Substitutions in a minibinder against a Flavobacteriaceae dihydroorotase

A phenylalanine on a helix stood out among the many lysines and arginines of the binding site on the target, a dihydroorotase from Flavobacteriaceae. The binder was a helical minibinder of 92 residues. All structures and binding effects here were computed, not measured, and only experiments could confirm them.

Target sequence, possibly a single domain of the protein: MKKYLIASILTLGMLTAQAQENDLANYEIKVGDTLELNEPKSGKYKYVKFPKLNFIKKRGGIGSPSDLDGEYVVVTKVRTTKKDITKIKVKRANGRKFFNAYPSMTVHFEDALGAGEVNIK

Starting binder sequence: SEEKRELIIDLANYSFELIDKIRGMPRVIRRLRRRVRRVIRLARRGRLRRAARLLKRVNEELIEVFDEQPGADDNQDLAMDVEGFVEYLLSQ

This is the structural model for those sequences.
Amino acid sequence: MKKYLIASILTLGMLTAQAQENDLANYEIKVGDTLELNEPKSGKYKYVKFPKLNFIKKRGGIGSPSDLDGEYVVVTKVRTTKKDITKIKVKRANGRKFFNAYPSMTVHFEDALGAGEVNIK
Amino acid sequence: SEEKRELIIDLANYSFELIDKIRGMPRVIRRLRRRVRRVIRLARRGRLRRAARLLKRVNEELIEVFDEQPGADDNQDLAMDVEGFVEYLLSQ
């Protein structure tokens, strides 16, 4: 029954946007957490980082970023950079590779969350 | 397997490209290149798990090196992608 801070983030209702932003900014993402990928209106993810390992494309990788909209992913690693960016590795919750080629992807968590590119589940 | 060996060698060659992106630090560059050459030798000799563990350590160091260098955020993401792929191979 561990809460993902959603209850603590929403406990104040409409009291202050600043307090709600601070709670979201302080959300402690951890290994095992589930996120939902949400394609932005622009059609271009900025903070969900697709791998650029060109040799894997030659090995039959298929699909586009739009194929991931609504997919659930599970956090497998968390790293905070010296610039205070939380970089996480995610795998698909269904166990399949991204685009039949990539077993994991990197997400810049705070910016992806703030831009609506991921939702916490 | 022969497919896993070829993938380890491809990932090792990608790590060579990432080492070329390090600015300064000639002793670190020489050490990392020497280790990647050892990864390839191990993989060619069928020591695939040992090759993968060494390559994982190389990319863990690359992640830390790029964390220190301005403008290296994309290179760090790529090193994390290689490390993640190697970790996947070790889990198989």

Binder helix 1 lay against that phenylalanine, target F55, and the nearby target R59. Helix 3 ran past target R79 and K82, while helix 4 covered a surface that included target K87, K89 and P103. Each trial was made from, and compared with, the best design so far, called the parent. Residues belong to the binder unless identified as the target's.

Trial 1. Y14->E replaced a helix 1 tyrosine that only grazed target K52 and F55. The substitution was predicted to be harmless, and the parent stayed. The glutamate rested against target F55, presumably through its methylene groups, but formed no salt bridge that might have rewarded its charge.

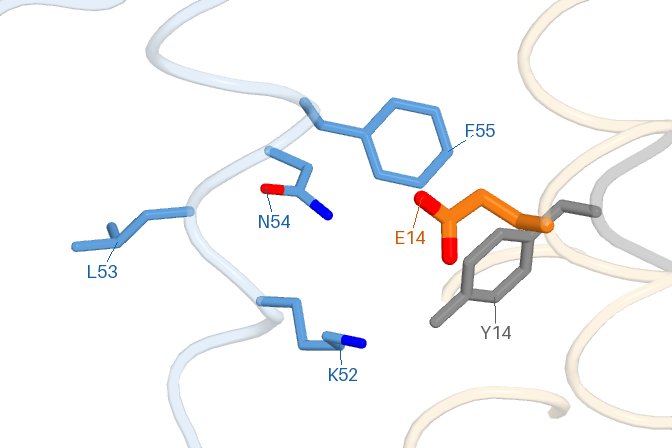
Y14->E beside target K52 and F55, with the old side chain in gray, the new one in orange and target residues in blue. These views use one predicted model apiece and draw its polar contacts as dashes; only those that persist from model to model count as bonds in the text.

Trial 2. Y88->W enlarged a helix 4 aromatic residue that lay against target K97 and P103. The predicted effect was neutral, so tyrosine remained. Tryptophan touched the same residues, suggesting that the smaller ring already covered the available surface.

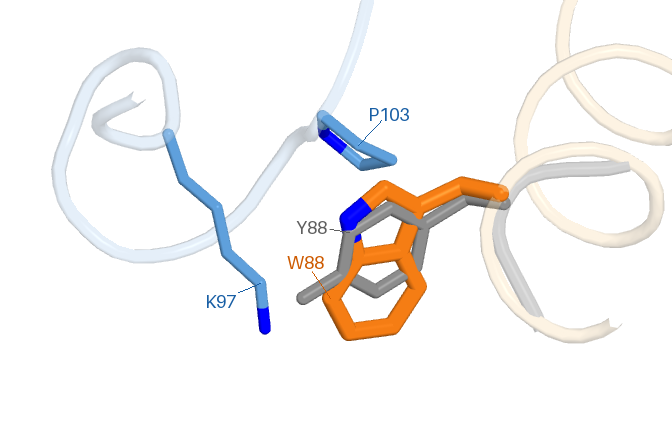
Y88->W with target K97 and P103.

Trial 3. D10->L put leucine in place of a helix 1 aspartate that formed a salt bridge with target R59. The variant was predicted to bind about as well as the parent and was not kept. Leucine packed against target F55, and E3 picked up a bridge to target R59. Elsewhere, Y14 gained a hydrogen bond to the backbone of target N54, and D81 traded its hydrogen bond to target T106 for contact with target L53. These gains and losses may have cancelled.

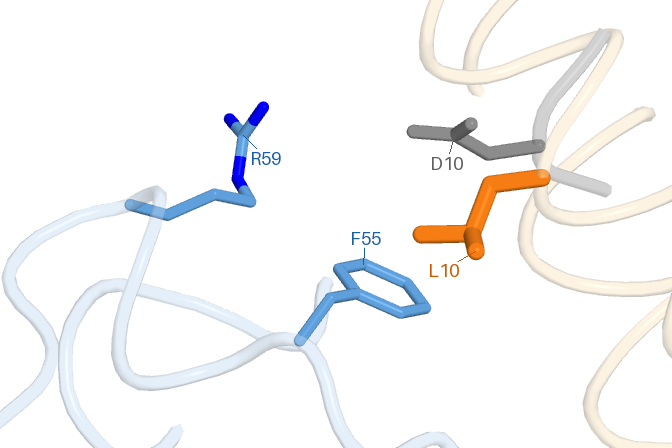
D10->L with target F55 and R59.

Trial 4. I29->K + G84->S changed a helix 2 isoleucine with no lasting target contact and a helix 4 glycine that brushed target S104. The pair was predicted to bind better and became the parent. K29 made no stable contact either, and S84 only skimmed target K89 and S104, so the contacts did not explain the gain. Replacing glycine may have steadied the helix, or lysine may have suited its surroundings, but neither substitution was tested alone.

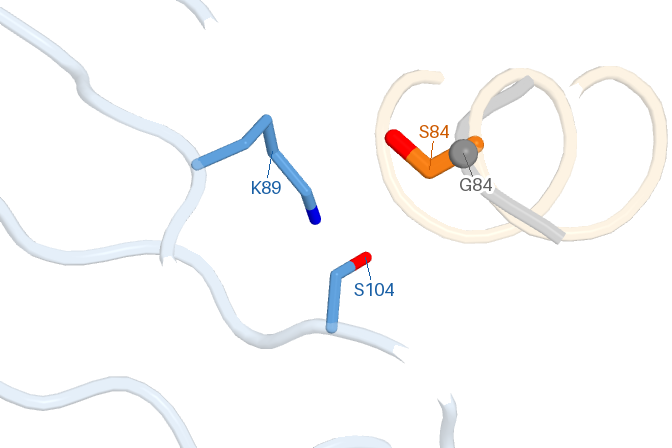
G84->S with target K89 and S104.

Trial 5. D73->S altered a helix 4 aspartate that held target K87 through a salt bridge and a backbone hydrogen bond. The predicted effect was positive, and serine was carried forward. S73 preserved the backbone bond and replaced the bridge with a hydrogen bond to the same lysine. Since D77 also paired with target K87, a small neutral group may have served that lysine while easing repulsion among the binder's acids.

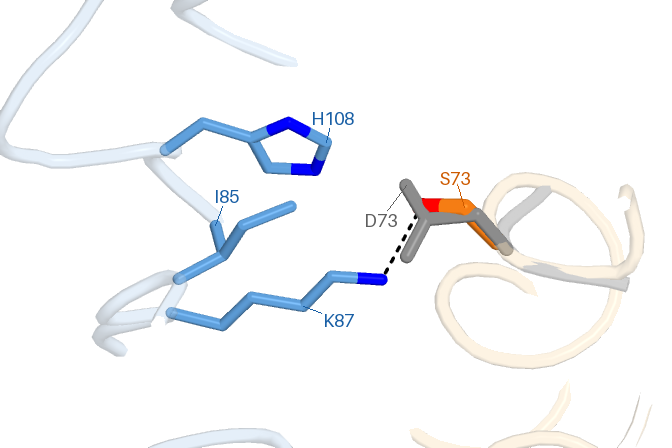
D73->S with target I85, K87 and H108.

Trial 6. I63->E introduced an acid on helix 3, where isoleucine leaned against target R79. The variant was predicted to bind worse and was dropped. Glutamate formed a salt bridge with the arginine in place of the packing. With E64 already offering that arginine a negative charge, the nonpolar contact was probably worth more than another acid.

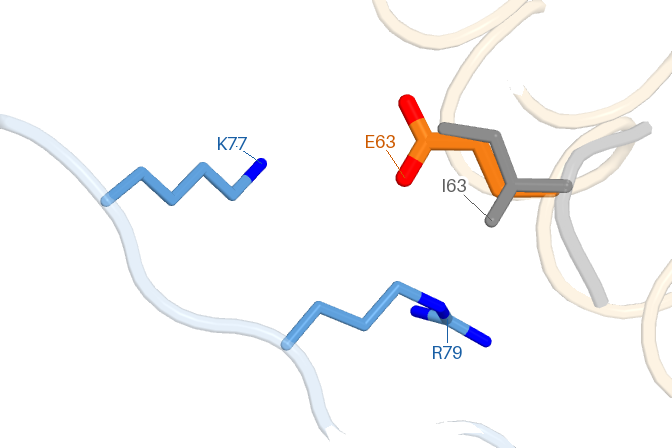
I63->E with target K77 and R79.

Trial 7. V82->I + E83->P changed neighbours on helix 4: a valine in faint contact with target L53 and a glutamate bridged to target K77. The pair was predicted to be very harmful, and the parent stood. Neither new residue maintained contact with the target, although S84 gained a hydrogen bond to target S104. Proline removed the salt bridge and, lacking an amide hydrogen, may have distorted the helix, but its effect could not be separated from the isoleucine's.

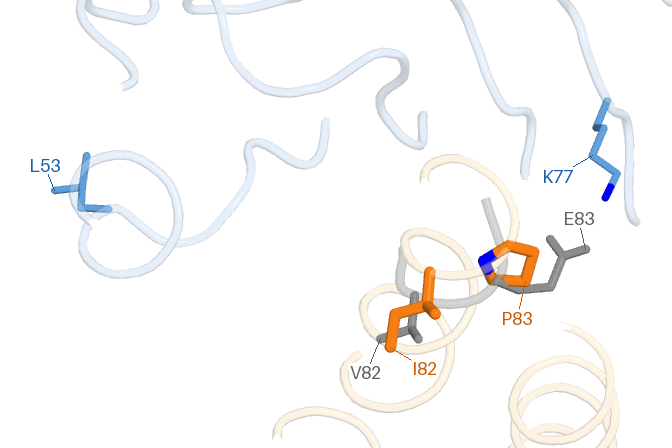
V82->I + E83->P with target L53 and K77.

Trial 8. Y88->W was tried on the updated parent, whose tyrosine still lay over target K97 and P103. Predicted binding was essentially unchanged, and the substitution was not adopted. Tryptophan again kept the same partners, with no apparent benefit from its extra bulk.

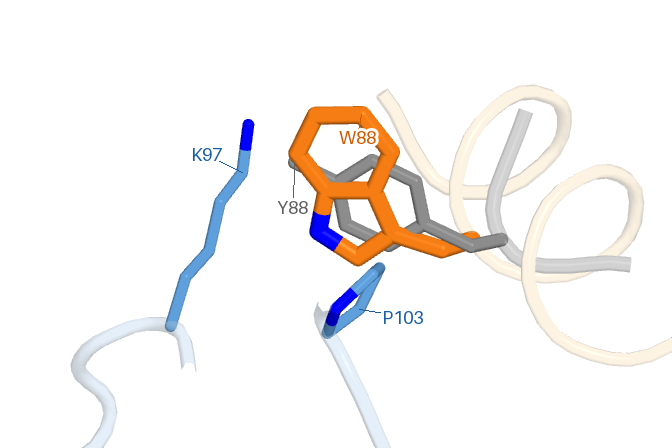
Y88->W beside target K97 and P103.

Trial 9. I63->L exchanged the helix 3 isoleucine on target R79 for its isomer. This was predicted to be harmless, leaving the parent in place. Leucine packed against the arginine too. Together with trial 6, this suggested that nonpolar character mattered more here than the exact branching.

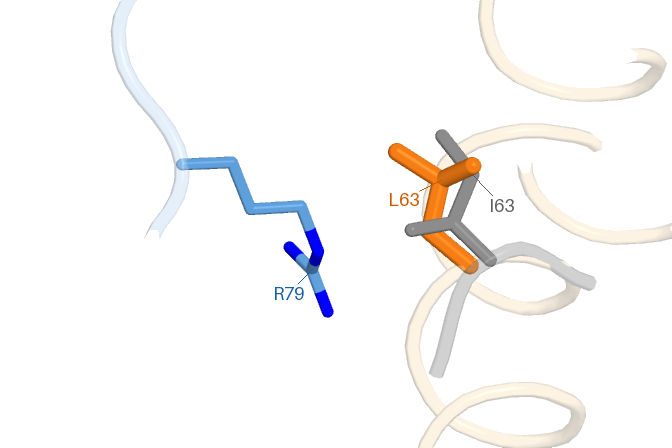
I63->L with target R79.

Trial 10. D81->S shortened a helix 4 aspartate that sat against target P51 and formed a salt bridge with target K89. The predicted effect was strongly negative, so aspartate stayed. Serine lost the bridge and scarcely reached target P51. Target K89 instead formed a salt bridge with E83 and hydrogen bonds with S84 and the M80 backbone. These apparently could not replace a carboxylate placed at position 81 and the packing that came with it.

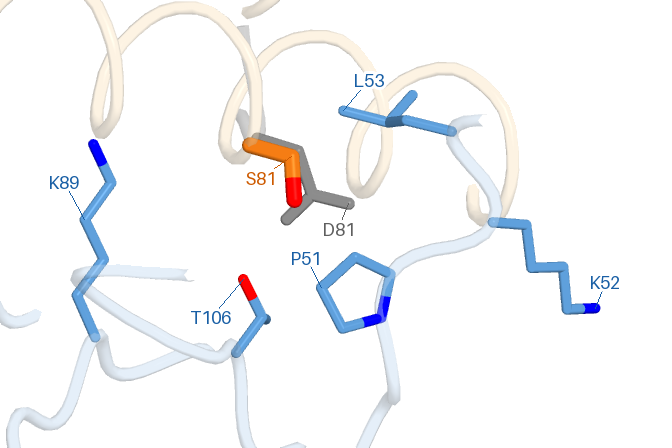
D81->S with target P51, K89 and T106.

Trial 11. Y14->E was repeated in a parent whose tyrosine now packed against target L53 and F55. The variant was predicted to bind no better or worse and was set aside. Glutamate touched target L53 and N54, hydrogen bonding to the latter's backbone and side chain. E17 also bonded to target N54 and L78 reached target L53, while binder K56 came near the like charge of target K77. The new polar contacts may have roughly offset that repulsion and the lost aromatic packing.

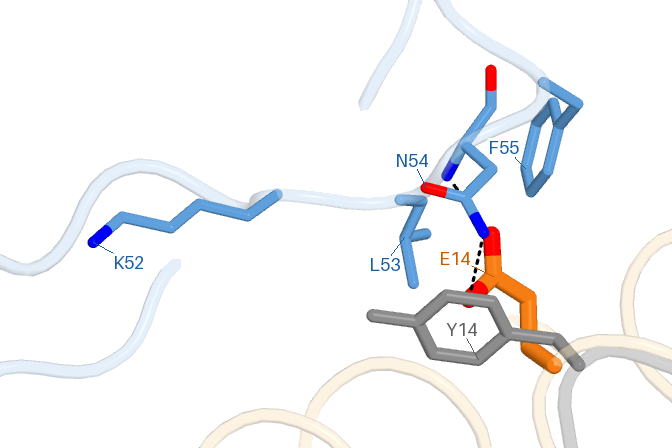
Y14->E with target L53, N54 and F55.

Trial 12. L78->Q placed a polar amide on helix 4, where leucine rested on target K52. The substitution was predicted to be helpful and entered the parent. Glutamine made only light contact with the lysine, but elsewhere E6 gained a salt bridge to target R59 and Y88 a hydrogen bond to target K97. A polar side chain may have suited this charged neighbourhood and let the binder settle differently, though the link was indirect.

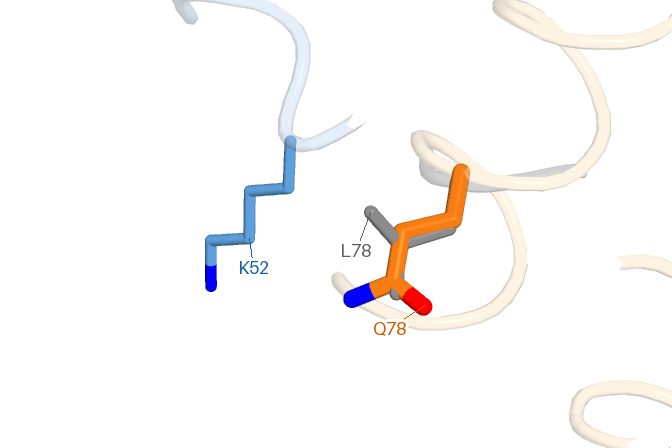
L78->Q with target K52.

Trial 13. Y14->F removed the hydroxyl from the helix 1 ring that contacted target L53 and F55. The predicted effect was neutral, and tyrosine was retained. Phenylalanine kept those partners, while M80 lost its packing against target K89. The hydroxyl appeared to contribute little.

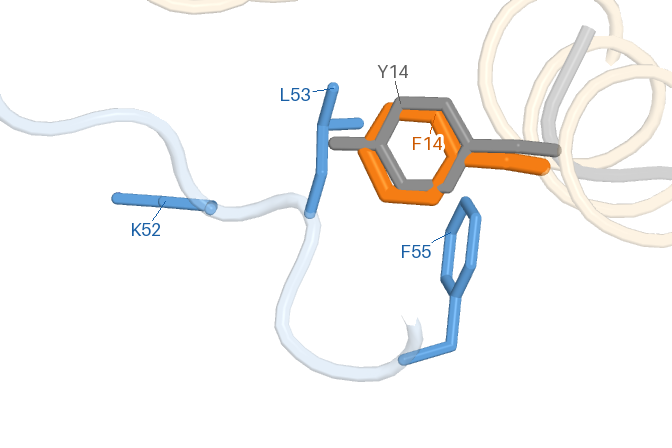
Y14->F with target L53 and F55.

Trial 14. E6->N + E64->N neutralized glutamates on helices 1 and 3, bridged to target R59 and R79 respectively. The pair was predicted to be harmless but did not displace the parent. Each shorter asparagine hardly reached its arginine. These bridges may have been worth little because water competed for them, or because the arginines had other partners in D10 and I63.

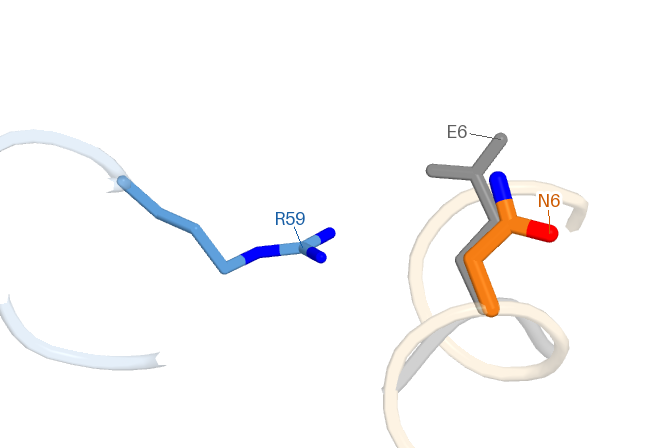
E6->N with target R59.

Trial 15. D67->W + Q76->R brought larger side chains to helices 3 and 4. D67 had packed against target T81 and K82 and hydrogen bonded to the latter's backbone, while Q76 had hydrogen bonded to target K87. The variant was predicted to bind far worse and was discarded. It could not be placed reliably on the target, so its contacts were unknown. Tryptophan may have crowded the target's loop, and arginine may have repelled target K87, but either or both could have been responsible.

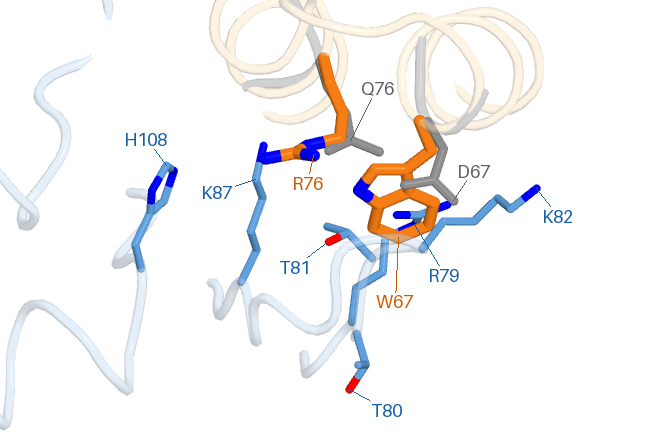
D67->W + Q76->R laid onto the parent's pose, with target T81, K82 and K87.

Trial 16. L11->M put a more flexible side chain on helix 1, where leucine met target F55. The variant was predicted to bind much like the parent, which was kept. Methionine lay against the same ring, suggesting that either nonpolar shape would serve.

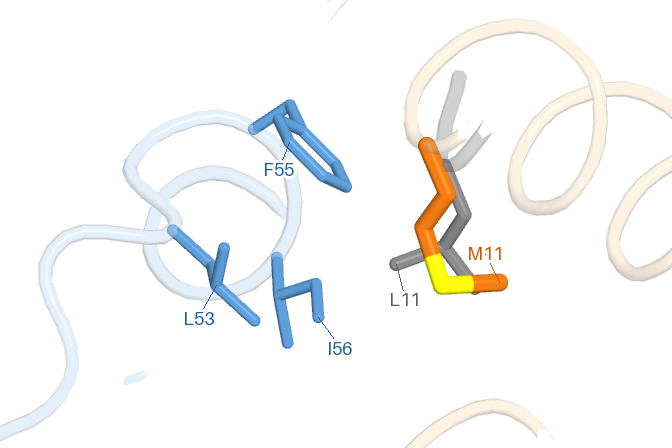
L11->M with target L53, F55 and I56.

The best design overall came from trial 12 and carried I29->K + D73->S + L78->Q + G84->S. It was predicted to bind far better than the starting design, and its interface was modelled with confidence.

Final binder sequence: SEEKRELIIDLANYSFELIDKIRGMPRVKRRLRRRVRRVIRLARRGRLRRAARLLKRVNEELIEVFDEQPGASDNQDQAMDVESFVEYLLSQ

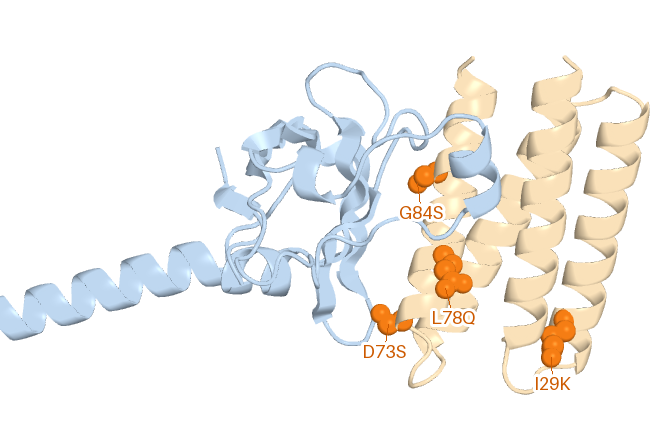
The whole final complex, with the target in pale blue, the binder in pale orange and the side chains that differ from the start as orange spheres.

For this basic site, the predictions favored well-placed acids over simply adding negative charge. Helix 4 carried much of the interface, and the clearest preference was for D81, against target P51 and K89. In the final model, D77 also engaged target K87 and H108, and E83 and E87 paired with target K77. M80 lay along target K87 and K89, while the rings of F85 and Y88 covered target P103. Of these, D77, M80, F85 and E87 were never varied. Neutral polar side chains were favored at positions 73 and 78, and K29 and S84 were supported only as a pair.

On helix 3, the predictions favored isoleucine or leucine at position 63, against target R79. On helix 1, either leucine or methionine at position 11 suited target F55, and position 14 accepted aromatic or acidic residues. The salt bridges of E6, D10 and E64 appeared dispensable in the variants tried. The changes to avoid, by these predictions, were an acid at position 63, serine in place of D81, isoleucine and proline together at positions 82 and 83, and the combined replacement of the hydrogen-bonding D67 and Q76 with a bulky aromatic and a positive charge.